# An antibody Fv against a Bacteroidota LAGLIDADG homing endonuclease domain protein

The binder covers a mostly helical surface, with an adjoining loop, on a homing endonuclease LAGLIDADG domain-containing protein from Bacteroidota. Acidic, hydrophobic and small polar side chains share this patch.

Target sequence: MNKYQDFTYDLVPPTWPVCFIKSCPMAEDCIRHLAGTVLSDDVAFGAAVYPTALKNGKCCKFKQIRVIHAAWGFDTIFNQVKRKDSASLRNSIKEYLGGHGTYYRYHNGKLLLTPEQQEWIVSLFLSYGYTENLKFDNYKDIYDFS

Starting Fv: VH: QVQLQQSGADLVRPGASVKLSCTASGFSLSKSFIHWVKQRPEQGLEWIGRIDTQDGDTKYAPKFQDKATLTADTSSNTAYLQLSSLTSEDTAVYYCGRLYILSSWGQGTTLTVSS VL: DIVMTQSQKLMSTSVGDRVSITCKASQIIKNAIAWYQQKPGQSPKPLIYLASIRFTGVPDRFTGSGSGTDFTLTINNVQSDDLADYFCLQLLSFPWTFGAGTKLELK

Numbering is sequential along each chain, with no antibody scheme, and binder residues are marked VH or VL. The target's main helical stretch presents Pro115, Glu116, Glu119, Trp120, Val122, Ser123, Leu126 and Ser127. Glu95 and Tyr96 belong to another helix, and Thr131 through Leu134 lie in the loop.

All structures and binding effects described here are computed predictions, however plausible, and none has been measured. Each variant is compared with the parent sequence, meaning the best design up to that point.

## Across the helical face

VH R98G + VH I101V + VL Y49H is predicted to destabilize the complex greatly. In the parent, VH Arg98 and VH Ile101 of CDR-H3 respectively graze target Glu116 and rest against Glu119, while the framework residue VL Tyr49 covers Val122. The variant has no reliable pose. All three side chains shrink, so lost packing is plausible, but no single replacement can be blamed.

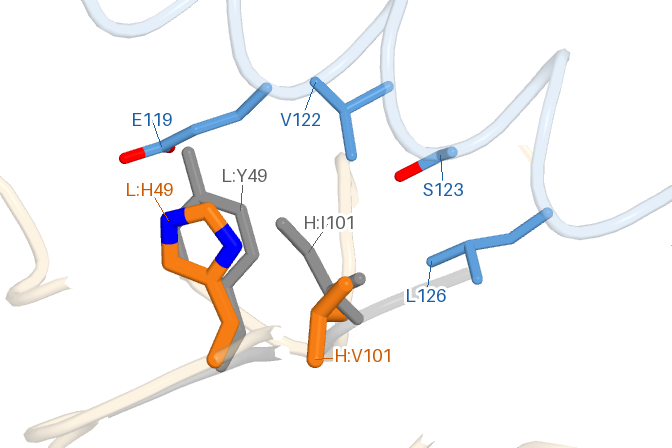
VH I101V and VL Y49H are overlaid on the parent pose near Glu119 and Val122, with old side chains gray, new ones orange and target residues blue. Dashes in these pictures mark polar contacts in a single prediction; only those that persist from model to model count as bonds in the text.

VH K31L + VL L50R is expected to reduce affinity. VH Lys31 in CDR-H1 lies against target Glu95, and VL Leu50 in CDR-L2 meets Val122, Leu126 and Leu134. The new contacts are uncertain, but a charged arginine probably suits that hydrophobic cluster poorly.

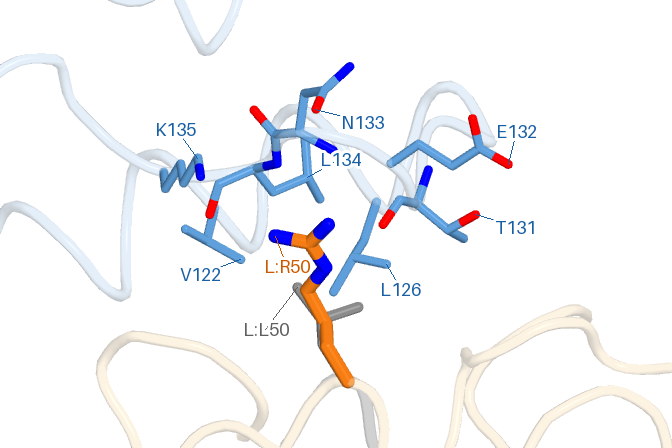
VL L50R is overlaid on the parent pose beside target Val122, Leu126 and Leu134.

For VH K31W + VL A32H, the predicted effect is strongly deleterious. The parent has VH Lys31 against target Glu95, and VL Ala32 of CDR-L1 just reaching Thr131. Both replacements add bulky rings and may crowd the interface edges, though there is no dependable pose to confirm it.

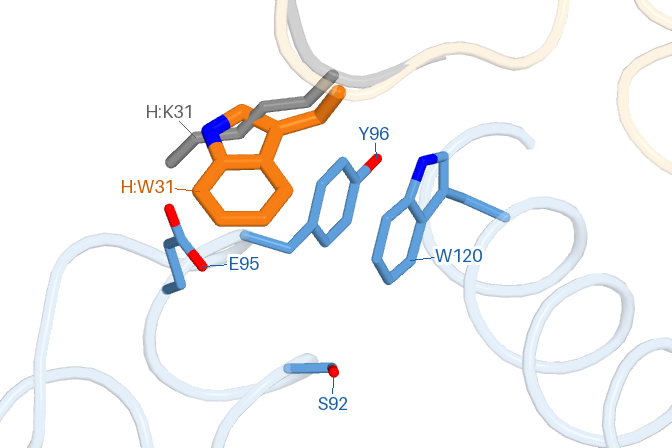
VH K31W is superimposed on the parent pose near target Glu95, Tyr96 and Trp120.

## CDR-L2 at the helix–loop junction

VL L50W alone is expected to reduce affinity sharply. Leucine fits against target Val122, Leu126 and Leu134, whereas the tryptophan variant cannot be placed with confidence. Hydrophobicity seems insufficient here, perhaps because the rigid indole is too large.

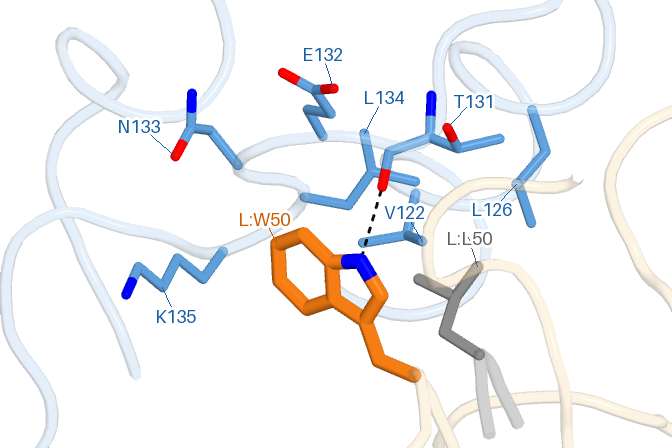
VL L50W is shown with target Val122, Leu126 and Leu134.

VH S103G + VL L50M is predicted to be highly deleterious. VH Ser103 in CDR-H3 only brushes target Glu119, while VL Leu50 occupies the hydrophobic cluster. No clear binding mode emerges for the variant. Flexible methionine may fill the site less well, or glycine may loosen CDR-H3.

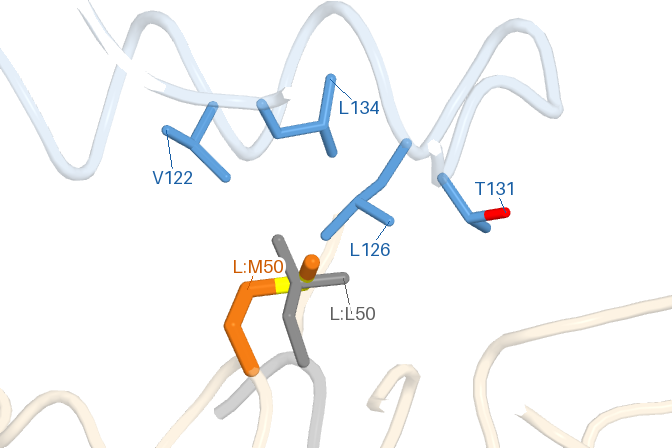
VL L50M appears beside target Val122, Leu126 and Leu134.

## The VH loops near target Trp120

VH L99I is predicted to destabilize the complex severely. This CDR-H3 leucine sits against target Trp120 and Ser123, and with isoleucine the pose becomes uncertain. The two residues are isomers, so the result suggests that branching next to the backbone disturbs the fit or the loop's shape.

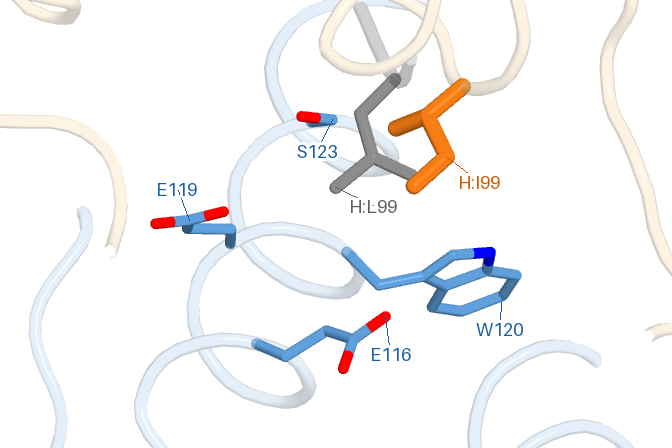
VH L99I is shown with target Glu119, Trp120 and Ser123.

VH K31I is predicted to be neutral. Lysine's packing against target Glu95 gives way to glancing contacts with Glu95, Tyr96 and Trp120, which may roughly compensate. A positive charge seems dispensable at this position. The starting design remains the parent sequence.

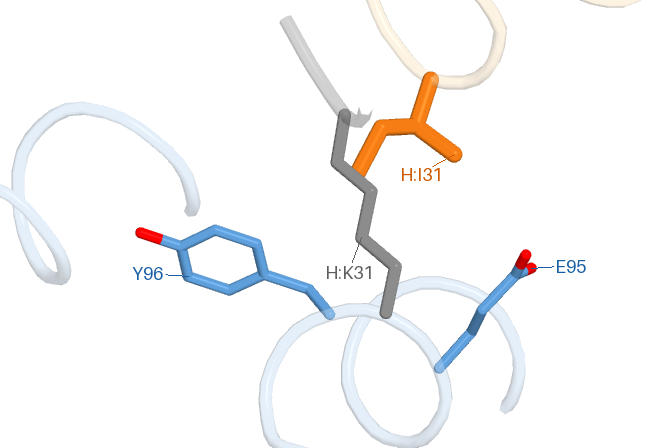
VH K31I appears next to target Glu95 and Tyr96.

## Around target Glu119

A large reduction in affinity is expected from VH I101D + VL N31K + VL F55L. VH Ile101 and VL Phe55 of CDR-L2 both lean on target Glu119, and VL Asn31 of CDR-L1 skims Thr131. Aspartate could repel Glu119, but with three replacements and no trustworthy pose, that remains an inference.

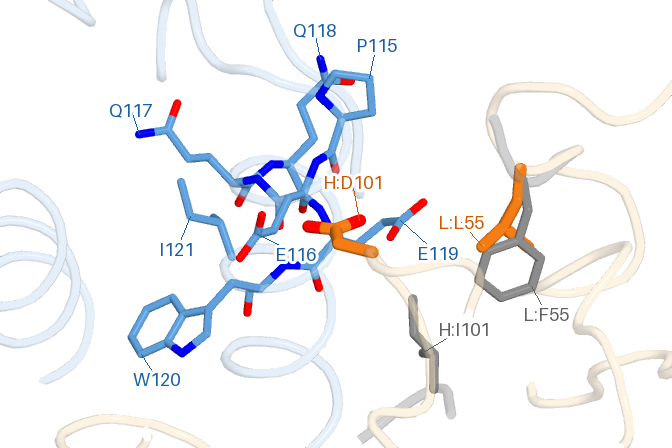
VH I101D and VL F55L are overlaid on the parent pose beside the target helix around Glu119.

VL L50I + VL F55W is predicted to be strongly deleterious. The parent residues contact the target's hydrophobic cluster and Glu119, respectively, and the variant's contacts are unresolved. Altered branching at the first position or a larger ring at the second could spoil the fit.

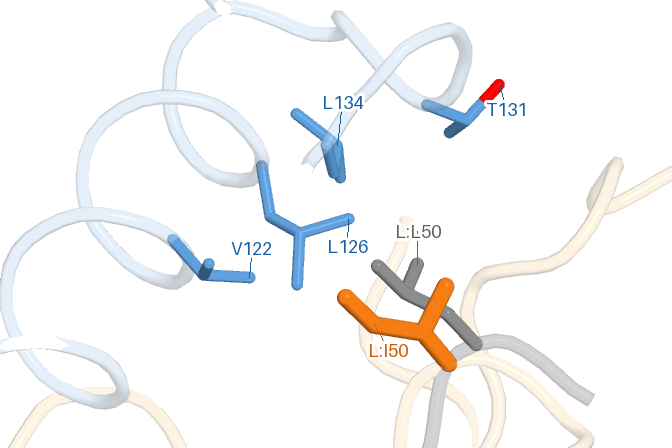
VL L50I is drawn with target Val122, Leu126 and Leu134.

With VL N31G + VL I53V + VL F55L, the complex is predicted to be greatly destabilized. VL Asn31 hardly reaches target Thr131, and VL Ile53 in CDR-L2 has no persistent contact. Losing the VL Phe55 ring against Glu119 is therefore a reasonable suspect, although the variant has no settled pose and the other replacements could alter loop shape.

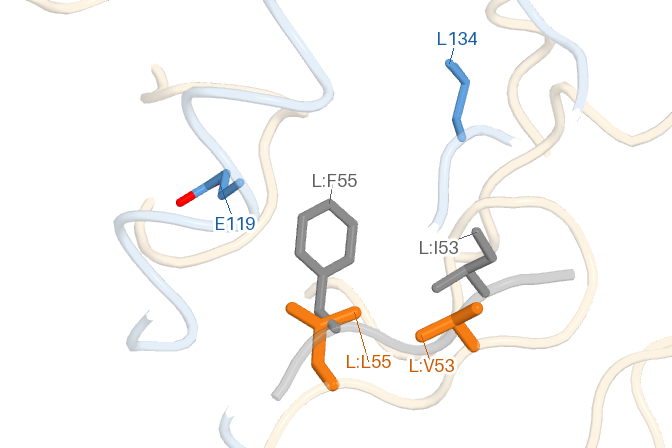
VL F55L and VL I53V are shown with target Glu119 and Leu134.

## CDR-H3 and CDR-H1 along the helix

VH Y100W is expected to enhance affinity. Like tyrosine, tryptophan at this CDR-H3 position makes a backbone hydrogen bond to target Ser123 and lies across Ser123, Leu126 and Ser127. Since the partners are unchanged, the broader ring may simply cover them better. This replacement enters the parent sequence.

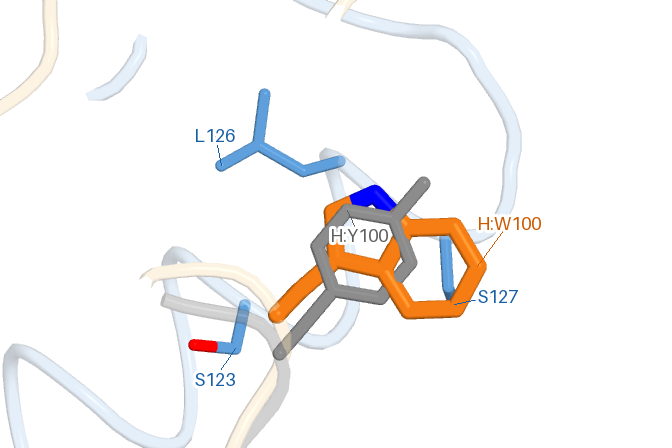
VH Y100W is shown against target Ser123, Leu126 and Ser127.

VH W100Y + VL N31Y + VL L50F is predicted to be severely deleterious. Besides returning tyrosine to the helix, it replaces VL Asn31, now hydrogen-bonded to the target Thr131 backbone, and VL Leu50, now against Leu126 and Leu134. The variant cannot be reliably positioned. The reversal probably accounts for part of the loss, and the new VL rings may add crowding.

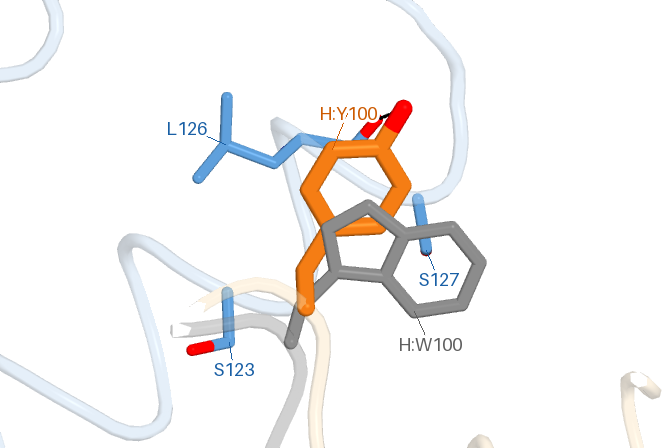
VH W100Y appears with target Ser123, Leu126 and Ser127.

VH S32Y + VH Q54K + VL N31E is predicted to stabilize the complex. In CDR-H1, VH Tyr32 reaches target Trp120, where serine has no steady contact. VH position 54 in CDR-H2 has no lasting partner before or after, and VL Glu31 trades the hydrogen bond to Thr131 for a light touch. Elsewhere, VH Arg98 gains a salt bridge to Glu116, while VH Lys31 loses its packing against Glu95. The aromatic contact is a plausible contributor but is not isolated. All three replacements are carried forward.

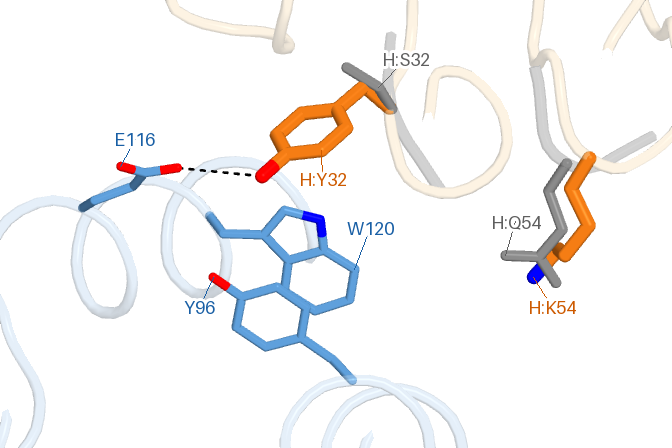
VH S32Y and VH Q54K are shown with target Tyr96, Glu116 and Trp120.

VH Y32S + VH W100Y is expected to reduce affinity. Serine gives up the contact with target Trp120, while tyrosine still covers Ser123, Leu126 and Ser127. This supports the two larger aromatics as a pair without separating their shares, and the parent keeps both.

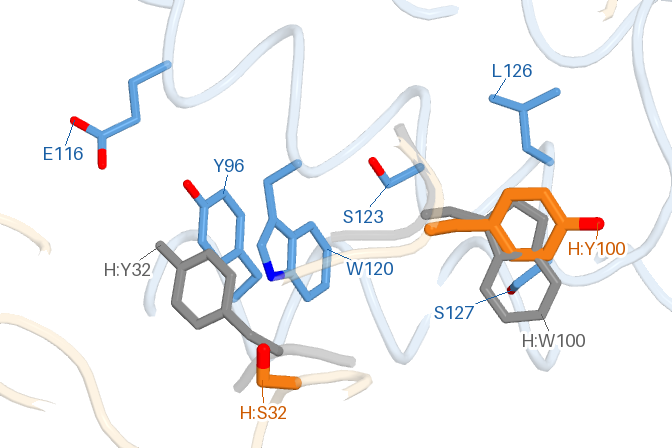
VH W100Y and VH Y32S are drawn with target Trp120, Ser123, Leu126 and Ser127.

## VL and the target loop

VL E31S + VL F55D is predicted to destabilize the complex greatly. In this parent, the two residues make only faint contact with target Thr131 and Glu119, respectively, which does not explain so large an effect. The variant's pose is uncertain, but repulsion between aspartate and Glu119 is possible.

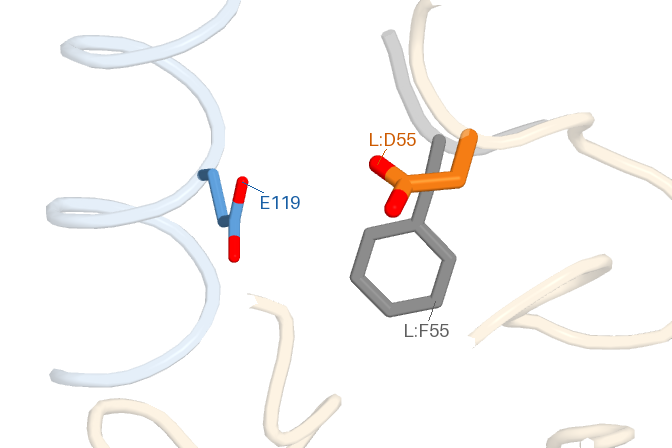
VL F55D is shown beside target Glu119.

VL K30G + VL L92S is predicted to be beneficial. In CDR-L1, lysine's packing against target Glu132 gives way to slight glycine contacts with Thr131 and Glu132. VL position 92 in CDR-L3 grazes Thr131 either way. VL Glu31 gains a backbone-to-backbone hydrogen bond with Thr131, while VL Thr56 loses a backbone hydrogen bond to Glu119. Glycine may let CDR-L1 settle against the target loop, though neither replacement is tested alone. Both are kept.

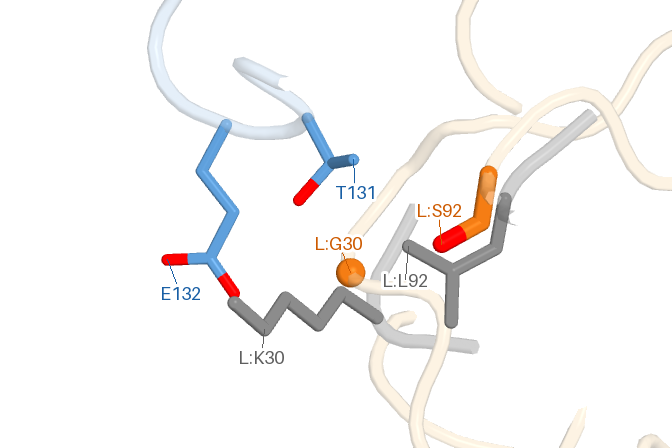
VL K30G and VL L92S appear with target Thr131 and Glu132.

## The whole interface

The best design carries VH S32Y + Q54K + Y100W and VL K30G + N31E + L92S. Together these are expected to enhance affinity greatly over the start.

Final Fv: VH: QVQLQQSGADLVRPGASVKLSCTASGFSLSKYFIHWVKQRPEQGLEWIGRIDTKDGDTKYAPKFQDKATLTADTSSNTAYLQLSSLTSEDTAVYYCGRLWILSSWGQGTTLTVSS VL: DIVMTQSQKLMSTSVGDRVSITCKASQIIGEAIAWYQQKPGQSPKPLIYLASIRFTGVPDRFTGSGSGTDFTLTINNVQSDDLADYFCLQLSSFPWTFGAGTKLELK

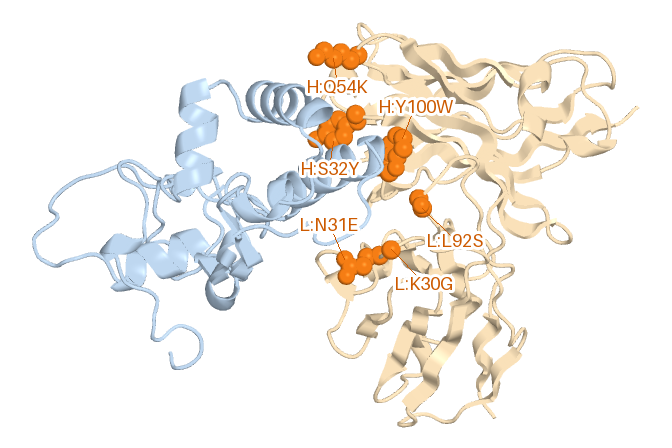
The final complex is shown with the target pale blue, the binder pale orange and side chains that differ from the start as orange spheres.

The predictions favor large aromatics along the target helix, with VH Trp100 over Ser123, Leu126 and Ser127, and VH Tyr32 against Trp120 and hydrogen-bonded to Glu116. They favor leucine at VH 99, against Glu119, Trp120 and Ser123, and at VL 50, against Val122, Leu126 and Leu134. Every variant altering VL Leu50 is predicted to be deleterious, although only tryptophan is tested alone. VH Ile101, VL Tyr49 and VL Phe55 supply uncharged packing around Glu119.

At the edges, the final model pairs basic side chains with target acids: VH Arg98 with Glu116, and VH Lys54 with Glu95, a salt bridge absent when that lysine first appears. It also favors a CDR-L1 backbone that can hydrogen-bond to Thr131, with small residues at VL 30 and 32. The predictions argue against isoleucine at VH 99, extra bulk at VL 50 and, on the weaker evidence of combined replacements, acidic side chains facing Glu119.